Side-chain replacements in a minibinder against a RelE/ParE family toxin

A site built from an exposed strand and neighbouring helices poses a mixed chemical problem. Backbone groups need hydrogen-bond partners, nonpolar side chains need cover, and charged groups need compensation for any water they lose. The target here, a type II toxin-antitoxin system RelE/ParE family toxin, presented such a surface to an 83-residue minibinder. Every structure and binding outcome described here was computed, not measured.

Target sequence: MTYKVILSTEVSQAIDSIHGYITTVLLSPQSAKNTVARILDGLKSLETFPEAGFDADEKIGLKINSKYPTRGKIIGQYILLYFIDQAQKTVFLSHLFHTKSDYVTLLQSKNNKNSKSSF

Starting binder sequence: DPGVGMLAVVRRPVPRPAEVEVRVAGVVVRIRVDPVRDFDRLILRTFPARDADGRPVTVNIRYLVREEDGRPVAYAMVYVQRN

The two are predicted to dock like this:
Amino acid sequence: MTYKVILSTEVSQAIDSIHGYITTVLLSPQSAKNTVARILDGLKSLETFPEAGFDADEKIGLKINSKYPTRGKIIGQYILLYFIDQAQKTVFLSHLFHTKSDYVTLLQSKNNKNSKSSF
Amino acid sequence: DPGVGMLAVVRRPVPRPAEVEVRVAGVVVRIRVDPVRDFDRLILRTFPARDADGRPVTVNIRYLVREEDGRPVAYAMVYVQRN
Repeated sequence: MTYKVILSTEVSQAIDSIHGYITTVLLSPQSAKNTVARILDGLKSLETFPEAGFDADEKIGLKINSKYPTRGKIIGQYILLYFIDQAQKTVFLSHLFHTKSDYVTLLQSKNNKNSKSSF
Repeated sequence: DPGVGMLAVVRRPVPRPAEVEVRVAGVVVRIRVDPVRDFDRLILRTFPARDADGRPVTVNIRYLVREEDGRPVAYAMVYVQRN
């Protein structure tokens, strides 16, 4: 039995940006290709093993999404955040960050912007 | 989340030019992959299509070829967005 995987705009843009950065800034097109292939392979694995990821809320020490538990998967130098709807057998991709980025602060900023704009 | 679409990822050895078929969200997408021509780049394609119910959709393709164990392997990501 396989899960449907739903791509977010954020993850789609992140993949393109990762490839572009490695290609044009790091001048390493073979590394860019290898990195994207590794990411795509990691996304494919969620079709069959979505629960093999870790509890991202627990790892970060705060609840990242108010509605759903957030799962995490490390793919090379990147962390993929996603949600599972078990009833629909569906994985919703949320974010893809470099593991060394300040992604916790980025997540808090995005959540605050979306829900606390009138602060 | 605007832009959310059903995704399919295919990994397939392509020792010579071949058509890689990807089925996602009621669309059958055929990608002609040439392991020499397509070497060393990520290829992006976007085009309008119709799903199995005749509804208008946008098909998005990202694919690349990389060498694994001395053999060319295609990785294709295809996602479909409702218009």

Each trial made one replacement in the template, meaning the best design up to that point, and was judged against it. A replacement was carried forward only if it improved predicted binding.

1. Y75F, in strand 6 of the binder, made predicted binding weaker. The tyrosine had rested against target A37 and L40, whereas the phenylalanine variant could not be placed reliably on the target, leaving its contacts unknown. The side chains differ only by a hydroxyl, which suggested that this group mattered, although no hydrogen bond from it to the target was seen. The starting design remained the template.

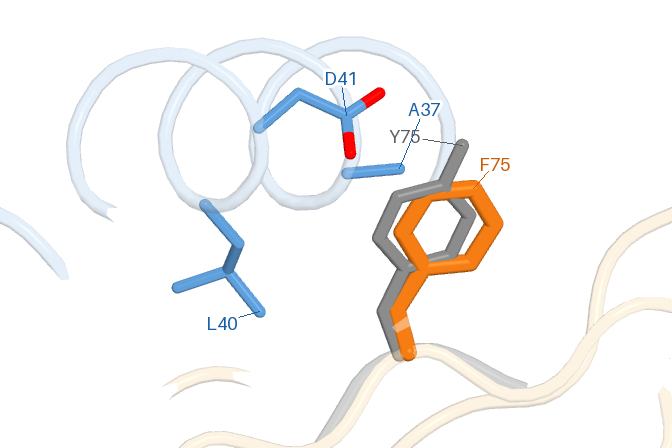
Y75F is shown near target A37, L40 and D41, with the old side chain gray, the new one orange and the target's residues blue. Only one of the repeated predictions is pictured each time, with dashes for its possible hydrogen bonds; only those that persist from model to model count as bonds in the text.

2. L42Y, in a binder loop, made the modelled interaction much stronger. Leucine had packed only against target H19, while tyrosine kept that contact, lay against target D16 and hydrogen-bonded to it. A ring with a polar tip probably suited this helix face because it could both cover surface and donate to a carboxylate. Among other shifts, binder D40 gained a salt bridge to target K33 and binder L7 reached target L43, while binder L64 and Y75 lost their packing on target A37 and L40, respectively. This variant became the template.

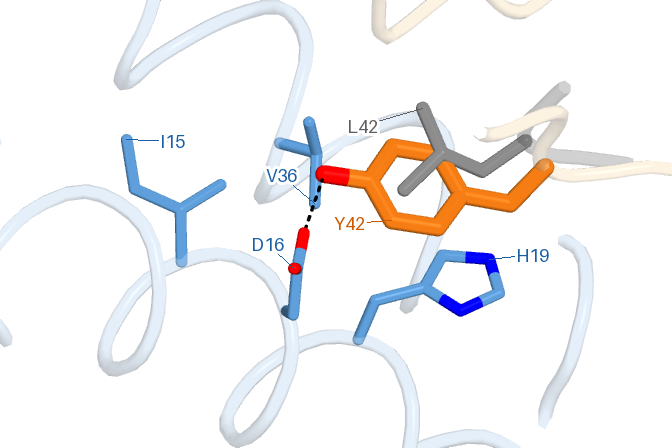
L42Y is shown with target I15, D16, H19 and V36.

3. V65Q, in strand 5, left predicted binding about the same. Both residues hydrogen-bonded to target K33 through the binder's backbone, which may explain why exchanging a nonpolar side chain for an amide mattered little. Binder R66 stopped packing against K33 at no evident cost, and the template kept its valine.

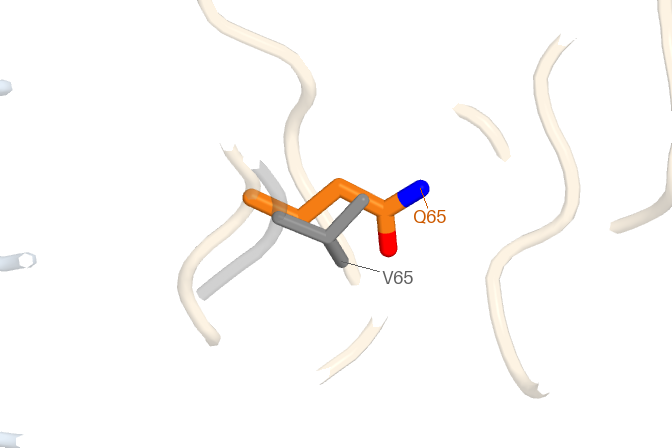
V65Q is shown with no target residue near enough to be drawn.

4. L44R, in strand 4, was expected to enhance affinity. Leucine had only grazed target D16, but arginine lay against it and formed a salt bridge. A long, positively charged side chain plausibly made better use of this acidic neighbour, even though binder Y42 and R62 already engaged it. The gain came despite the loss of binder D40's salt bridge and binder R66's packing, both with target K33. R44 joined Y42 in the template.

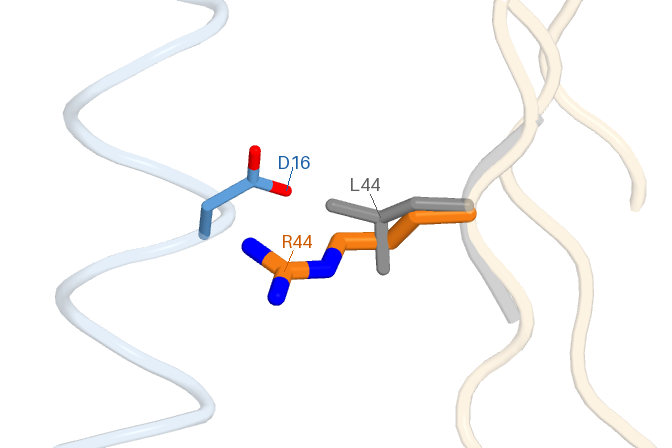
L44R is shown beside target D16.

5. L7I, in strand 1, scored level with the template. Like leucine, isoleucine made a backbone hydrogen bond with target V5 and nestled against target V5, L7 and L43. This nonpolar patch seemed to accept either branching pattern. Elsewhere, binder D1 gained a hydrogen bond to target T9, and binder Y79 lost its packing on target S12. The replacement was not kept.

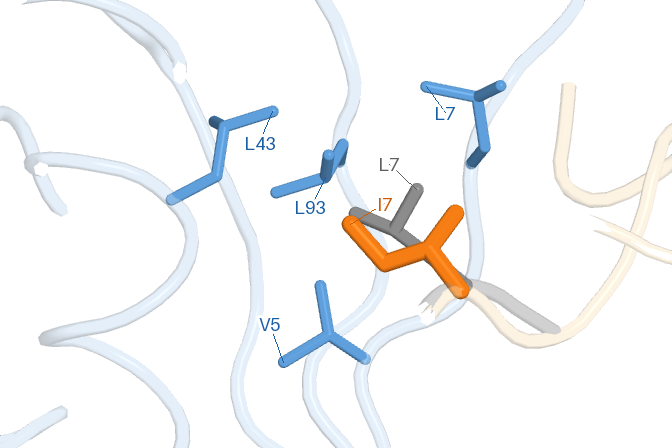
L7I is shown among target V5, L7, L43 and L93.

6. Y42L, which restored the loop's starting residue, scored below the template. Leucine still touched target H19, but the hydrogen bond and packing with target D16 disappeared. This agreed with trial 2 and suggested that binder R44, now present, could not substitute for the tyrosine at D16. Y42 stayed.

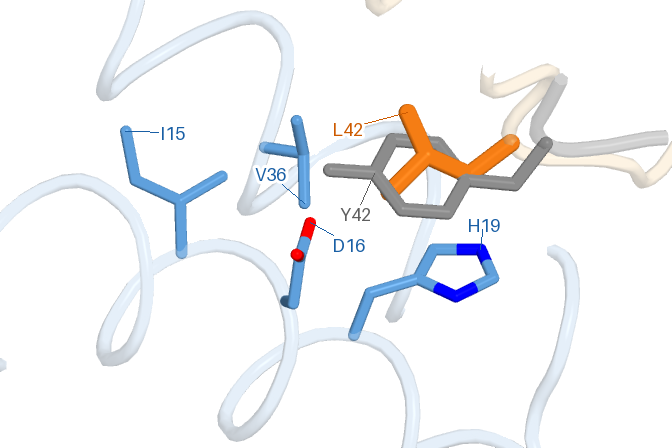
Y42L is shown with target I15, D16, H19 and V36.

7. With Y75N, in strand 6, the modelled interaction got weaker. Asparagine preserved the contact with target A37 and added a hydrogen bond to target D41. Binder L64 also gained packing on target K33, while binder Y79 lost packing on target S12. These contacts did not clearly explain the decline. Taken with Y75F, the result suggested that neither a bare ring nor a small polar group could replace tyrosine, which was retained.

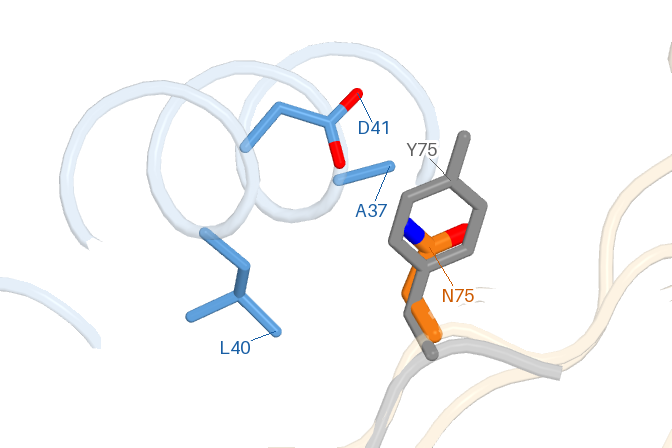
Y75N is shown near target A37, L40 and D41.

8. With Y79W, also in strand 6, predicted binding was stronger. Tyrosine had packed against target L7 and S12 and hydrogen-bonded to S12. Tryptophan kept the packing without that bond, and binder L64 gained contact with target K33. The broader indole ring may have covered this junction of strand and helix more fully, outweighing a hydrogen bond that water could also supply. W79 was carried forward with Y42 and R44.

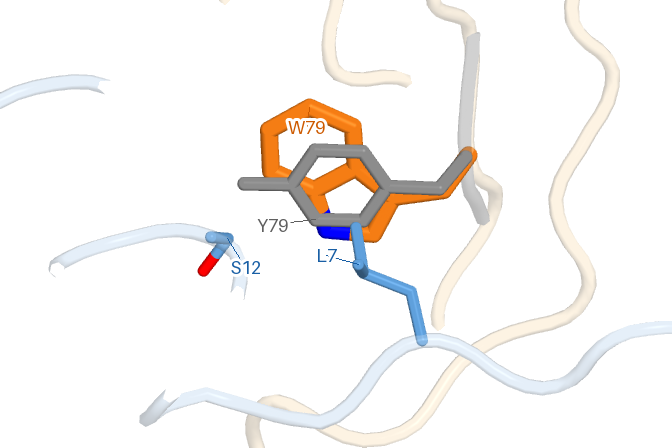
Y79W is shown beside target L7 and S12.

9. M6W, in strand 1, was expected neither to help nor to hurt. Methionine had lain across target K4 and I6, whereas tryptophan touched only K4. Its larger surface may have offset the lost contact, but the extra bulk brought no net benefit along the target strand. The template kept M6.

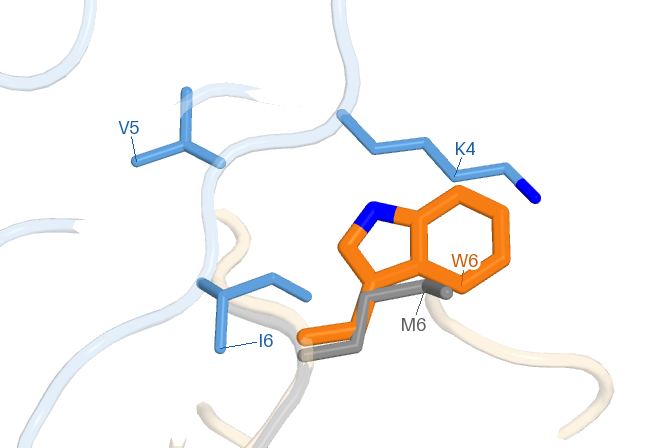
M6W is shown along target K4, V5 and I6.

10. R66D, in strand 5, left the modelled interaction essentially unchanged. Arginine had hydrogen-bonded to target N34 and packed against N34 and A37. Aspartate also bonded to N34, but leaned on target K33 instead, without forming a salt bridge. That a full charge reversal was tolerated suggested that charge mattered little at this position. R66 was retained.

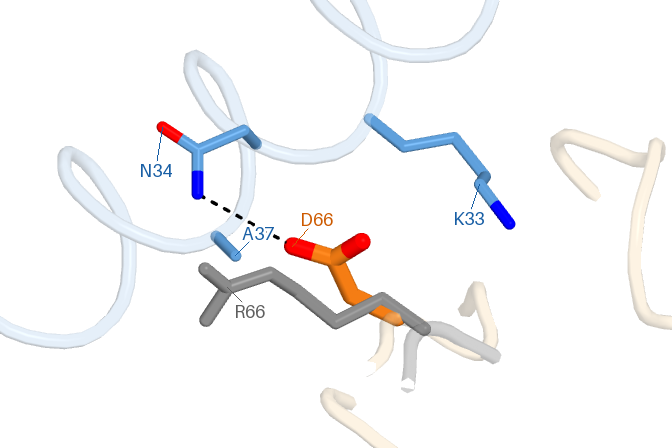
R66D is shown with target K33, N34 and A37.

11. Y42T, back in the binder loop, was expected to reduce affinity. Threonine packed against target H19 and hydrogen-bonded to it, but lacked the tyrosine's contacts with target D16. Among other changes, binder R62 shifted its packing from target D16 to I15, and binder M77 lost contact with I15. Threonine was probably too short to carry its hydroxyl to D16, a partner that leucine had also missed. The template kept Y42.

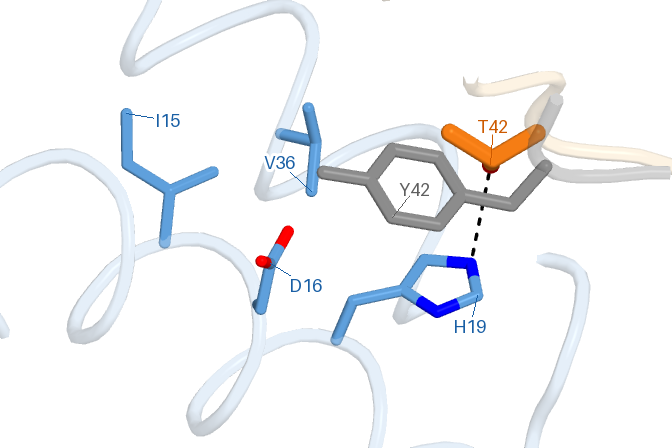
Y42T is shown with target I15, D16, H19 and V36.

12. R66K, in strand 5, scored about the same as the template. Lysine reproduced the arginine's hydrogen bond to target N34 and its packing on N34 and A37, and it also touched target K33. Arginine, aspartate and lysine had all bonded to N34, which may be why they fared alike. The replacement was set aside.

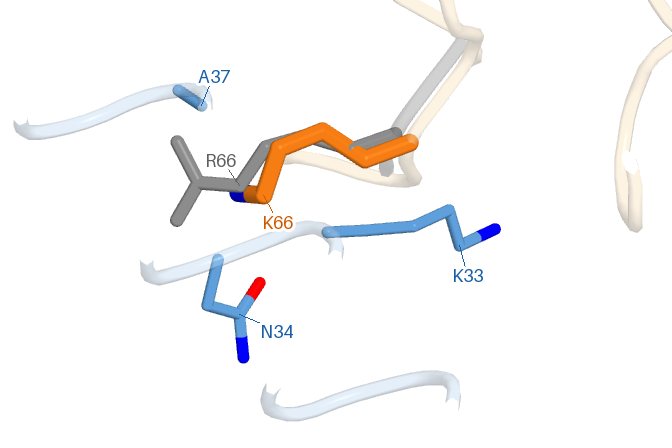
R66K is shown with target K33, N34 and A37.

13. D1L, at the binder's amino terminus, made no clear difference to predicted binding. Aspartate had hydrogen-bonded to target T9 in the template, while leucine found no lasting partner. Chain ends are often mobile and well hydrated, so that bond may have been worth little. D1 stayed in place.

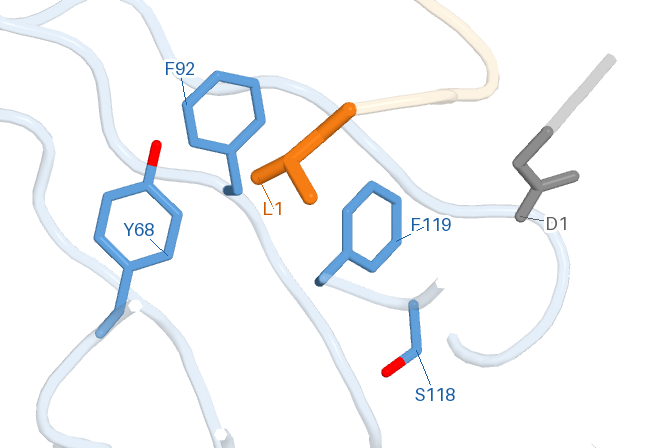
D1L is shown with target Y68, F92, S118 and F119, with the old binder superimposed on the new pose.

14. After G3A, in the same terminal loop, expected affinity was about the same. Glycine's backbone hydrogen bond to target T9 gave way to glancing contacts with target I6, L7 and F92. Next door, binder V4 left target I6, packed against target L7 and S8, and made a backbone hydrogen bond with that leucine. The loop appeared to trade one arrangement for a comparable one, and the template was unchanged.

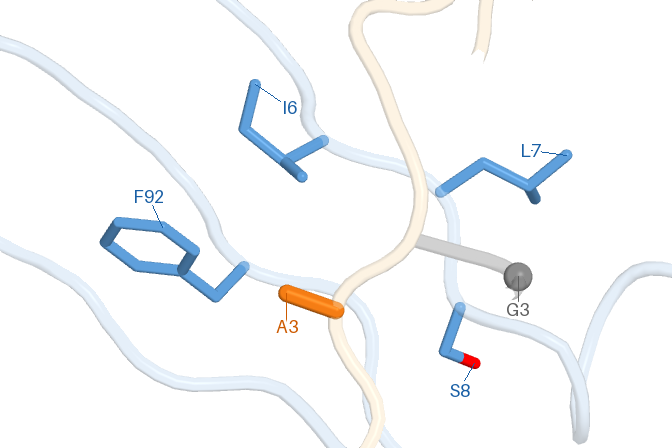
G3A is shown with target I6, L7, S8 and F92, with the old binder superimposed on the new pose.

15. G3P scored on a par with the template. Proline lost the backbone hydrogen bond to target T9 and made no persistent contact of its own, while binder V4 gained packing on target S8. Since flexible glycine, alanine and rigid proline performed similarly, this position probably contributed little to the interface. G3 was kept.

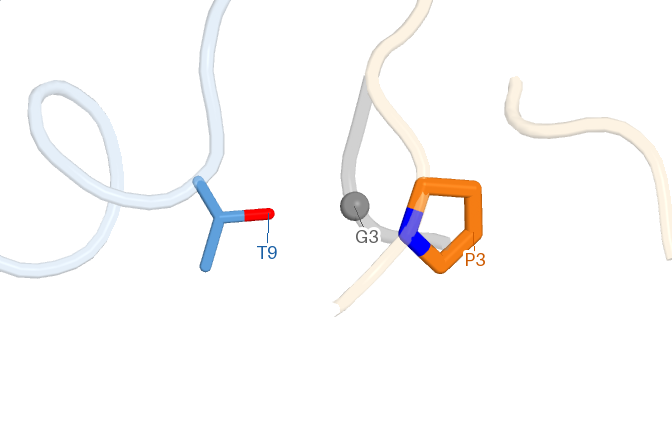
G3P is shown near target T9.

16. V9I, in strand 1, had no appreciable effect on the modelled interaction. Isoleucine preserved the valine's packing on target L40 and K44 and its backbone hydrogen bond to K44. It also reached target L43, but binder L7 lost its own contact with that residue. The extra carbon thus seemed to redistribute packing without improving it, and the replacement was not adopted.

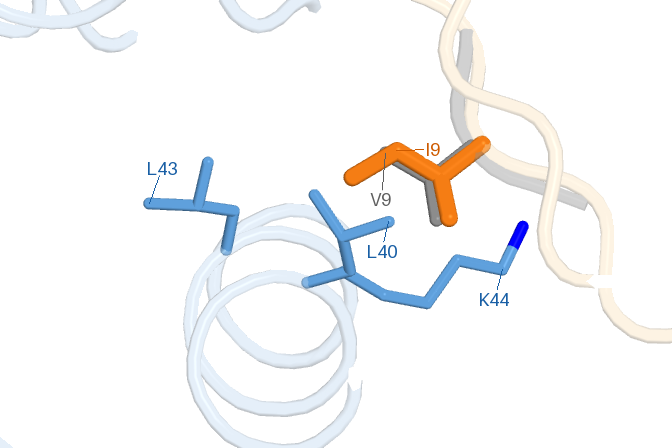
V9I is shown beside target L40, L43 and K44.

The best design overall was the template established in trial 8, which carried L42Y, L44R and Y79W. Its predicted binding was much stronger than that of the starting design, and its interface was modelled with confidence.

Final binder sequence: DPGVGMLAVVRRPVPRPAEVEVRVAGVVVRIRVDPVRDFDRYIRRTFPARDADGRPVTVNIRYLVREEDGRPVAYAMVWVQRN

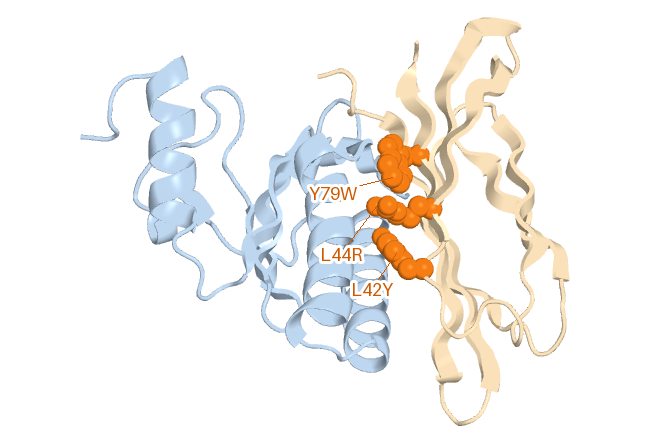
The whole final complex is shown with the target pale blue, the binder pale orange and the side chains that differ from the start as orange spheres.

The predictions favored, above all, a binder that surrounded target D16 with complementary groups. Tyrosine at binder position 42 spanned target D16 and H19, and arginine at position 44 added a salt bridge to D16 alongside that of binder R62. In strand 6, they favored the broad ring of tryptophan at position 79, over target L7 and S12, and tyrosine at position 75, against target A37.

The rest of the modelled interface relied largely on strand pairing and nonpolar cover. The backbones of binder G5 and L7 paired with target L7 and V5, respectively. Branched aliphatic side chains suited binder positions 7 and 9, where isoleucine did about as well as the originals. Binder L64 covered target K33 and V36, and binder M77 covered target I15 and L40, although these two, like G5 and R62, were never varied.

The replacements to avoid, by these predictions, were shorter side chains at binder position 42 that gave up target D16, and phenylalanine or asparagine at position 75. Those tried at binder positions 1, 3, 6, 65 and 66 made little difference. A new hydrogen bond was not sufficient in itself, since Y75N and Y42T each formed one and scored below the template, while Y79W gave one up and scored above it.